# Reading an Acidic, Phenylalanine-Lined Surface: A Nanobody against a Phosphopantetheine-Binding Protein

The target is a bacterial phosphopantetheine-binding protein, a small helical carrier whose family holds its cofactor on a conserved serine. The surface considered here poses a mixed chemical problem. Greasy residues (Leu40, Ala43, Phe58, Phe62, Val63) lie among acids (Asp38, Asp41, Glu50, Asp56, Glu59, Glu68), so a binder must cover the first without leaving the second unanswered.

Target sequence: MIIKDLEKIIQDINMFKGVDTKIILEDETKLREDLNLDSLDLATLTAKIEDLYGIDIFENGFVNTIGEILIKLEK

The binder is a nanobody, which reaches this surface mostly through its long third loop, CDR3, with help from CDR1 and CDR2. Residues are numbered sequentially along each chain as shown, not by an antibody scheme.

Starting nanobody: QVQLQESGGGLVQAGGSLRLSCAKSGRGFIIAVMGWFRQAPGKEREFVAAIAWDDGRTNYADSVKGRFTILRDKGMNTAYLQMNSLEPEDTAVYYCAAIVWSLERGKFGRFWGQGTQVTVSS

Computed backbone of the complex, before any changes:
């Protein structure tokens, strides 16, 4: 499940920062406002998505929700 | 739109140094991250370094740690990559990249520079 892969990536990023919180994502979950990812975390997230799926989530423009990312990964 | 103007590449002997620059232009976008990737002939593009714009935290590829330093000048919207102790294996096209926040869209985007050649001779 793609959304479960994203939950694990974000959970791993948070654990590296010392935050041990279960991550549950919904389509409307916002990267900036809901997940509190700082700038470097965002770069890490996008790099890991490219490693897993070979897809640049920014290729078709701008994103800020999990749903927008899922659309690009599910085709 | 965002443009990333790169400069500073060239030919240098092994052991030498170069400094790359990347200046962002375009209104309505806030820089979140700037950094560099590089691509040598016949190889995949690889991450080199990144700097978070707000707090200045950095991340480096293992292959360049201790030799390369990424810096930013927030007033000039410019990142710099100081490359010391250069080796022939550092030869590549270096691409600046930025993740930005679009004020109009309320979303993130990524932009790439044109690339600059770095050649390290032995």

Every structure and every verdict below is computed: a structure prediction model's view of the interface, with no assay behind it, decides how each candidate fares. The starting nanobody is the first parent, and each candidate is compared with the parent of the moment.

## 1. Phe108Val

Phe108 sits in the binder's CDR3. Its side chain lies against the target's Leu31, Arg32, Leu42 and Phe58, while its backbone hydrogen-bonds with the backbone of target Val63. The swap keeps a hydrophobic residue but removes the ring.

The predicted effect on affinity is strongly detrimental, and the parent stays. The model no longer places the complex with confidence, so no new contacts can be read. Valine is probably too small to fill the space the ring occupied.

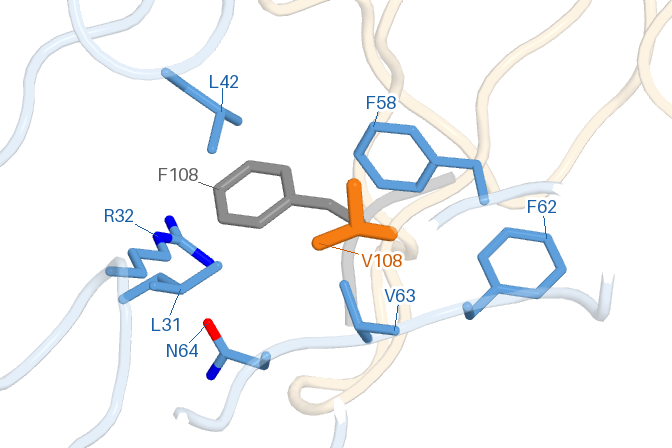
Phe108Val, with the old side chain in gray, the new one in orange and target residues including Leu31, Leu42, Phe58 and Val63 in blue; the variant is laid onto the parent's pose. Only one of the repeated predictions is pictured each time, with dashes for its possible hydrogen bonds; the description keeps to bonds found in a majority of the models.

## 2. Ala50Phe

Ala50 belongs to the binder's CDR2 and makes only slight contact with the target's Leu40. The swap puts a large aromatic ring where there was a methyl group.

Set against the parent, the Ala50Phe candidate is predicted to be an equivalent binder, and the parent is kept. The new ring rests on the target's Ala43. A likely reason for the small effect is that alanine offers a ring little surface to cover.

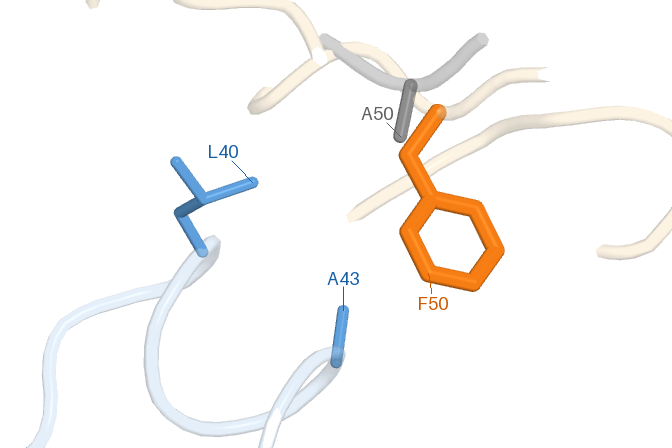
Ala50Phe in CDR2, shown with the target's Leu40 and Ala43.

## 3. Trp101Asp

Trp101, in CDR3, spreads its side chain over the target's Arg32 and Asn64. The swap replaces a broad aromatic system with a short, negatively charged side chain.

For this candidate the modelled strength of binding shrinks greatly, and the parent remains. The predicted complex loses its confident placement. Aspartate could in principle attract Arg32, but it probably cannot make up for the lost aromatic surface.

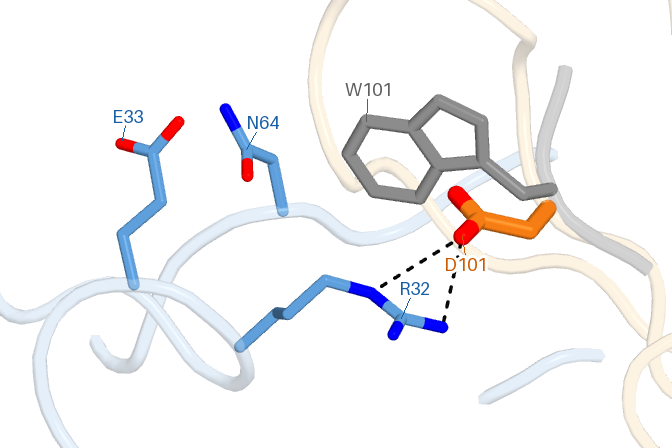
Trp101Asp in CDR3, shown with the target's Arg32, Glu33 and Asn64.

## 4. Arg110Asn

Arg110, near the end of CDR3, forms salt bridges with the target's Glu50 and Asp56 and also lies along Phe58. Asparagine is polar but shorter and uncharged.

The predicted effect on affinity is strongly detrimental, and the swap is dropped. Again the model finds no placement it trusts. The plain inference is that a neutral side chain cannot answer the target's acids here.

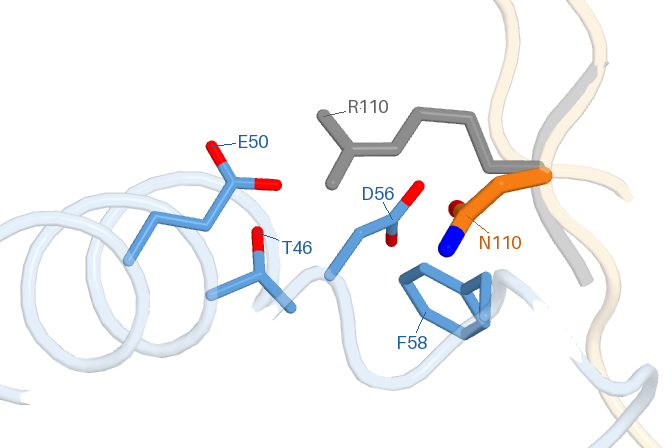
Arg110Asn, laid onto the parent's pose, with the target's Thr46, Glu50, Asp56 and Phe58.

## 5. Arg105Leu

Arg105 is another CDR3 arginine, but its recorded contact is with the ring of the target's Phe62, not with an acid. Leucine removes the charge and keeps a fair-sized side chain.

Against the parent, the Arg105Leu candidate is predicted to bind equally well, so the parent does not change. Leu105 still covers Phe62, and the backbone of the binder's Gly106 gains a hydrogen bond to target Asn64. Contact with Phe62 seems to need bulk here more than charge.

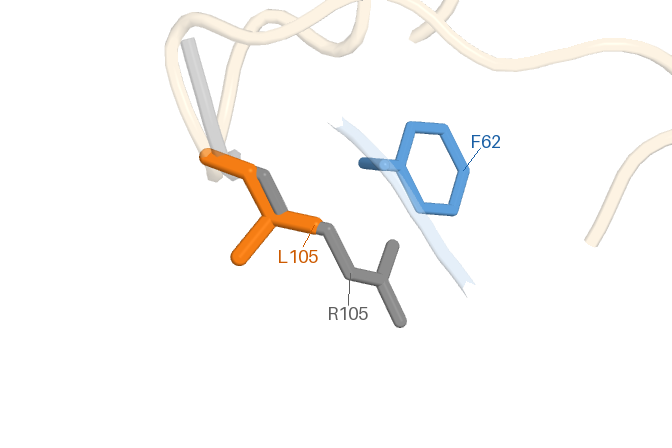
Arg105Leu in CDR3, shown with the target's Phe62.

## 6. Gly109Val

Gly109 lies in CDR3 between Phe108 and Arg110, just grazing the target's Phe58 and Phe62. Valine adds a branched hydrophobic side chain.

The computed strength of binding falls sharply, and the parent stands. No reliable arrangement of the complex survives. There is probably no room for the added bulk at this tight point.

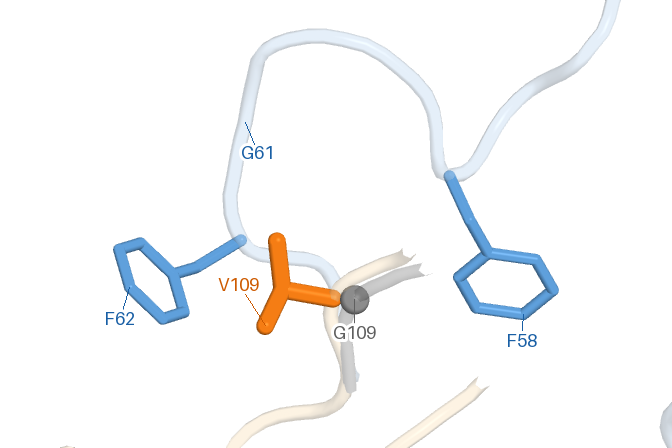
Gly109Val in CDR3, shown with the target's Phe58, Gly61 and Phe62.

## 7. Asp55Gly

Asp55 is a CDR2 residue with no steady contact to the target. The swap removes its side chain, and with it a negative charge.

The expected effect on affinity is strongly beneficial, and this candidate becomes the parent. Gly55 touches nothing either, but the binder's nearby Arg57, already paired with target Asp38, now also forms a salt bridge with target Asp41. Removing an acid that faces an acidic target may leave Arg57 freer to serve both, though glycine's flexibility could contribute too.

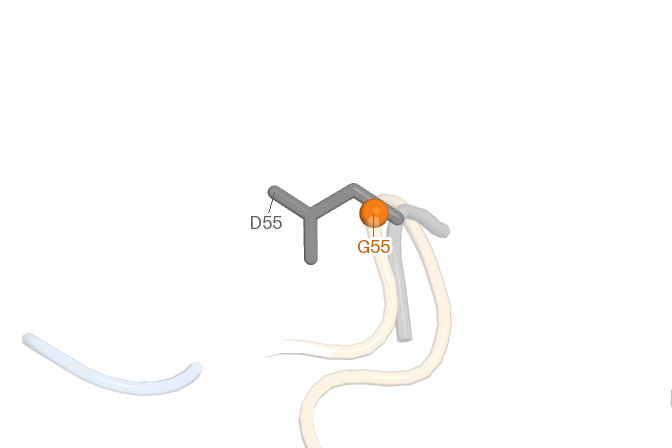
Asp55Gly in CDR2, where no target residue is close enough to be drawn.

## 8. Arg110Lys

In the new parent, Arg110 pairs with target Asp56, lies against Phe58 and Glu59, and shares a backbone-to-backbone hydrogen bond with Phe58. Lysine keeps the positive charge on a different head group.

Set against this parent, the Arg110Lys candidate is predicted to be an equivalent binder, and it is not carried forward. The salt bridge, the backbone bond and the Phe58 contact persist; only the contact with Glu59 goes. Retaining the charge is the likely reason so little changes.

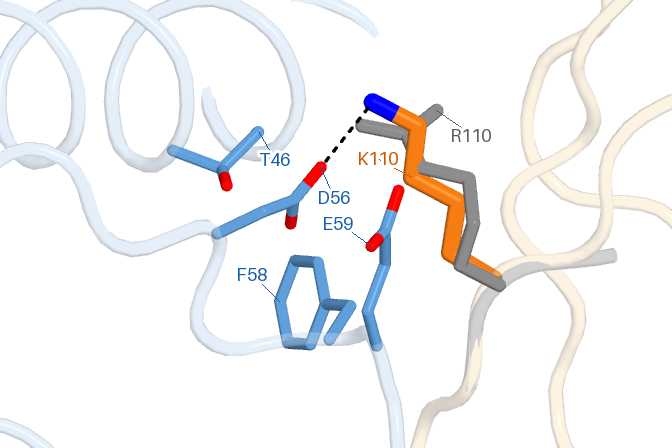
Arg110Lys in CDR3, shown with the target's Thr46, Asp56, Phe58 and Glu59.

## 9. Gly109Met

Gly109 still only skims the target's Phe58 and Phe62. This time the incoming side chain is long, flexible and hydrophobic.

For Gly109Met the modelled strength of binding shrinks greatly, and the parent is retained. Confidence in the pose is lost, as with valine. Flexibility does not appear to rescue a bulky side chain here.

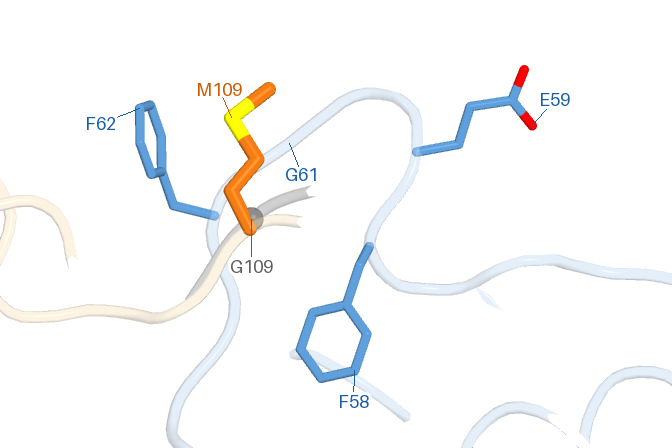
Gly109Met in CDR3, shown with the target's Phe58, Glu59, Gly61 and Phe62.

## 10. Arg57Ser

Arg57, in CDR2, holds salt bridges with target Asp38 and Asp41 and lies over Leu40. Serine is small and neutral.

The predicted effect on affinity is detrimental, and the parent keeps its arginine. Ser57 still meets Leu40, joined there by the binder's Ala52, but both salt bridges are gone. The loss of charge pairing is the probable cost.

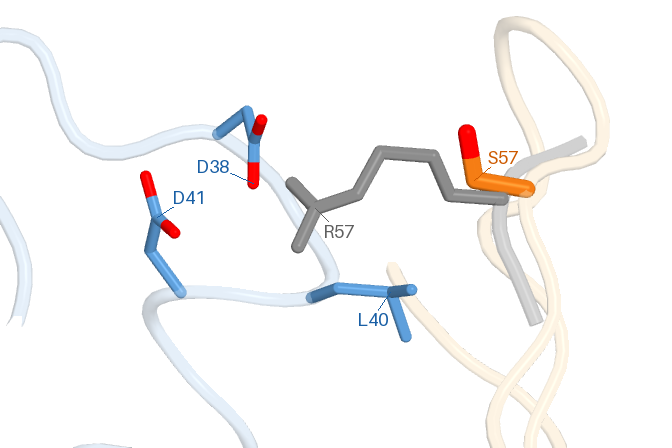
Arg57Ser in CDR2, shown with the target's Asp38, Leu40 and Asp41.

## 11. Gly109Ser

A third swap at Gly109 tries a side chain that is small and polar, beside the same target residues, Phe58 and Phe62.

Compared with the parent, the Gly109Ser candidate is predicted to be a much weaker binder, and it is set aside. Yet Ser109 gains contacts: its side chain hydrogen-bonds to the backbone of target Phe58 and Gly61 and touches Phe62. Meanwhile the binder's Phe111 loses its hold on Phe62. Even a small side chain may displace its neighbors, at a cost the new bonds do not repay.

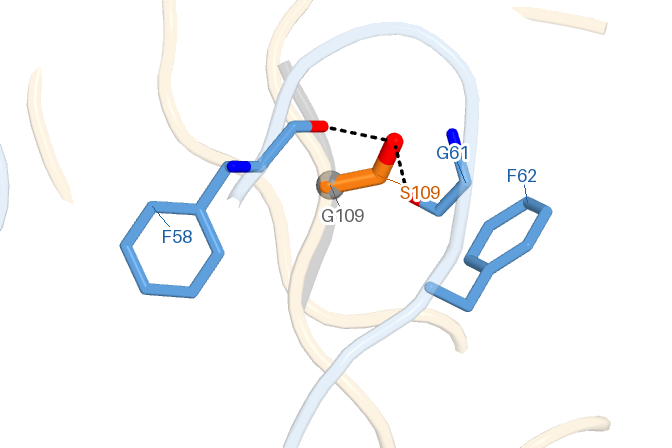
Gly109Ser in CDR3, shown with the target's Phe58, Gly61 and Phe62.

## 12. Trp101Tyr

Trp101 still covers target Arg32 and Asn64. Tyrosine is a gentler replacement than aspartate, aromatic but smaller.

The strength of binding is predicted to drop heavily, and the parent stays. Tyr101 keeps Arg32 but loses Asn64, although the backbone of the binder's Gly106 picks up a hydrogen bond to Asn64. The smaller ring system probably covers too little.

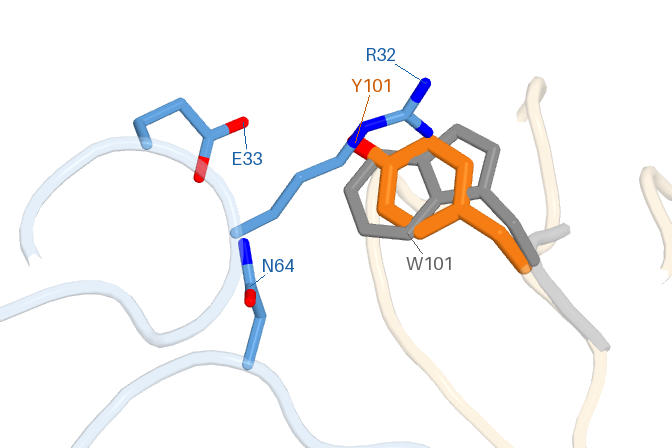
Trp101Tyr in CDR3, shown with the target's Arg32, Glu33 and Asn64.

## 13. Phe111Tyr

Phe111, at the end of CDR3, rests on the target's Phe62. Tyrosine keeps the ring and adds a hydroxyl group.

The predicted effect on affinity is beneficial, and the candidate becomes the parent. Tyr111 makes the same contact with Phe62, so the listed contacts do not explain the gain. They show only that the aromatic pairing tolerates the added polarity.

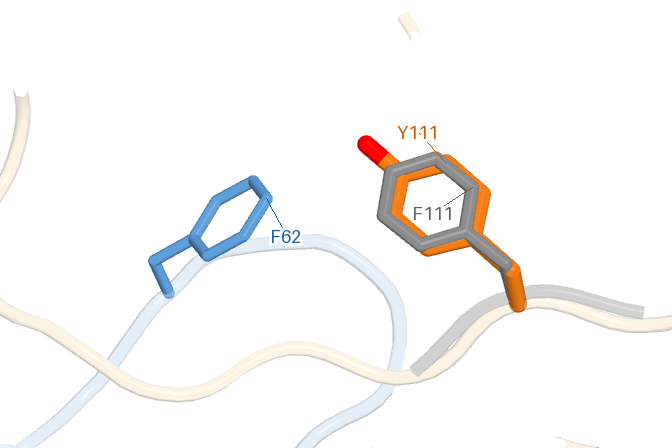
Phe111Tyr in CDR3, shown with the target's Phe62.

## 14. Arg110Lys

The earlier swap returns in a parent that now carries Tyr111. Arg110 again pairs with target Asp56, bonds through its backbone to Phe58, and touches Phe58 and Glu59.

Against this parent, the Arg110Lys candidate is predicted to be a weaker binder, and arginine remains. The contact changes match those seen before, with only Glu59 lost, so they do not explain why the verdict differs between parents.

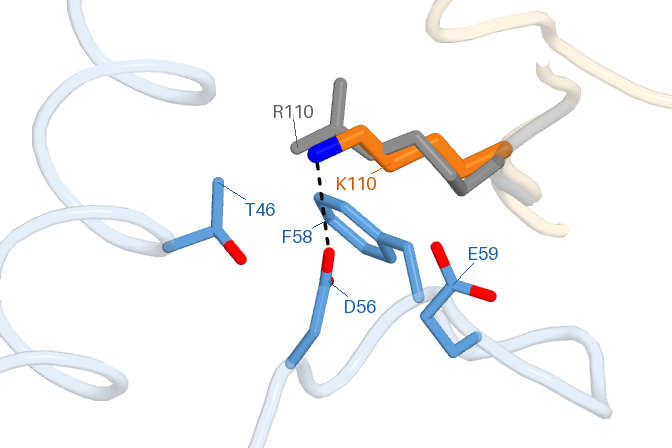
Arg110Lys beside Tyr111, shown with the target's Thr46, Asp56, Phe58 and Glu59.

## 15. Phe108Asn

Phe108 now lies against target Arg32, Leu42 and Phe58, with its backbone bond to Val63 intact. Asparagine brings a small polar side chain.

The computed strength of binding shrinks greatly, and the parent is unchanged. The model cannot settle on a pose. A polar group is probably a poor match for this largely greasy contact.

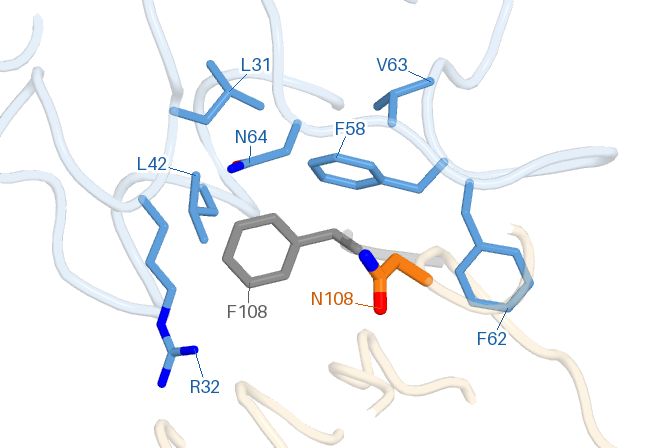
Phe108Asn, laid onto the parent's pose, with target residues including Arg32, Leu42, Phe58 and Val63.

## 16. Phe108Leu

The same phenylalanine, with the same contacts, now gives way to leucine, which is hydrophobic and larger than valine but has no ring.

The expected effect on affinity is strongly detrimental, and Phe108 stays in the parent. Once more the pose is not trusted. Since valine and leucine both fail in prediction, greasiness alone seems insufficient, and the aromatic ring itself appears to matter.

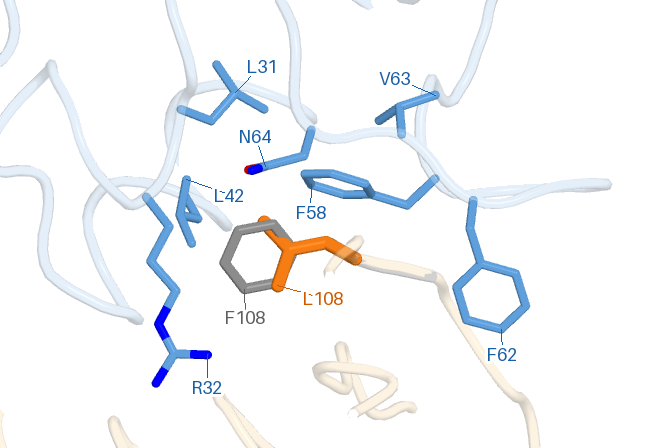
Phe108Leu in CDR3, shown with target residues including Leu31, Leu42, Phe58 and Val63.

## 17. Ala52Gly

Ala52, in CDR2, comes only marginally near target Ser39 and Leu40. The swap removes a single methyl group.

Set against the parent, the Ala52Gly candidate is predicted to be a stronger binder, and it becomes the parent. Gly52 has the same marginal contacts, while the binder's Arg57 now also lies against target Asp38. The smaller residue may let Arg57 settle more closely.

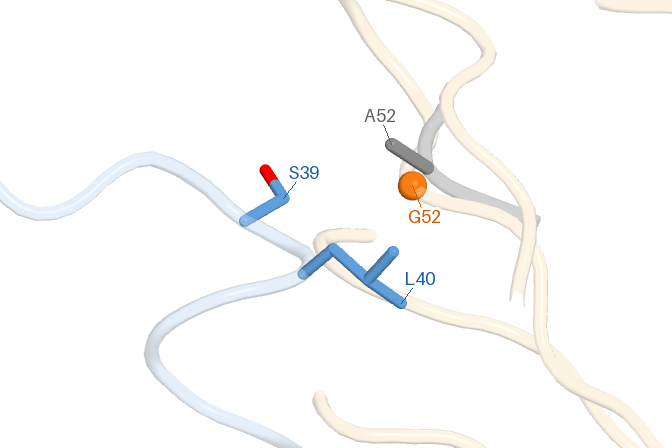
Ala52Gly in CDR2, shown with the target's Ser39 and Leu40.

## 18. Arg105Ser

Arg105 still covers target Phe62. Serine is much shorter than either arginine or the leucine tried earlier.

For Arg105Ser the predicted strength of binding falls steeply, and the parent stands. Ser105 has no steady target contact. The binder's Val100 moves onto Phe62, but Trp101 loses Asn64. The short side chain probably cannot reach Phe62, and its neighbors do not compensate.

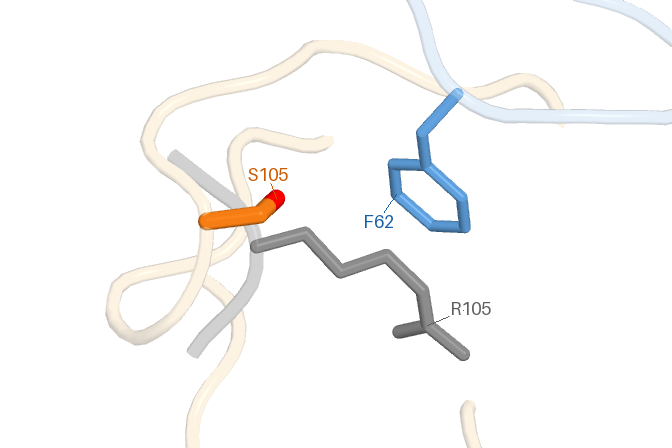
Arg105Ser in CDR3, shown with the target's Phe62.

## The resulting design

The best design is the parent left by Ala52Gly. It carries Asp55Gly/Phe111Tyr/Ala52Gly relative to the start, and is predicted to be a far stronger binder, with a confidently modelled interface.

Final nanobody: QVQLQESGGGLVQAGGSLRLSCAKSGRGFIIAVMGWFRQAPGKEREFVAAIGWDGGRTNYADSVKGRFTILRDKGMNTAYLQMNSLEPEDTAVYYCAAIVWSLERGKFGRYWGQGTQVTVSS

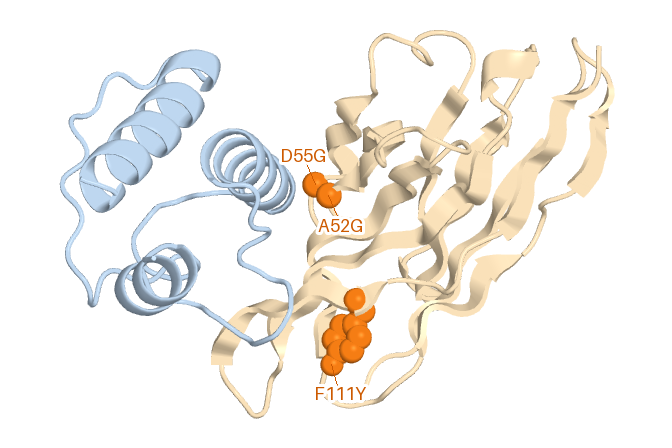
The whole final complex, with the target in pale blue, the binder in pale orange and the side chains that differ from the start as orange spheres.

## What this target wants from a binder

The predictions favor a CDR3 that supplies aromatic surface and positive charge at fixed places. Position 108 wants phenylalanine against target Leu42 and Phe58; valine, leucine and asparagine all fare far worse. Position 101 wants tryptophan's full breadth over Arg32 and Asn64, since even tyrosine falls well short. At 111 an aromatic ring meets Phe62, with tyrosine favored over phenylalanine for reasons the contacts do not show.

Charge matters where the target is acidic. Position 110 needs a positive side chain for Asp56; arginine is the safer choice, as lysine is equivalent in one parent and weaker in another. Arg57 answers Asp38 and Asp41, and serine there costs binding. Position 105 is different: it needs enough side chain to cover Phe62, and leucine serves about as well as arginine, at least in the starting design.

Some positions want almost nothing. Gly109 should remain glycine, because small, branched and long side chains are all strongly disfavored. In CDR2, glycine at 52 and 55 is favored, perhaps because it helps Arg57. Extra bulk at 50 brings no predicted gain. Things to avoid, then, are side chains at 109, shortened or ringless residues at 101 and 108, loss of positive charge at 57 and 110, and an acid at 55.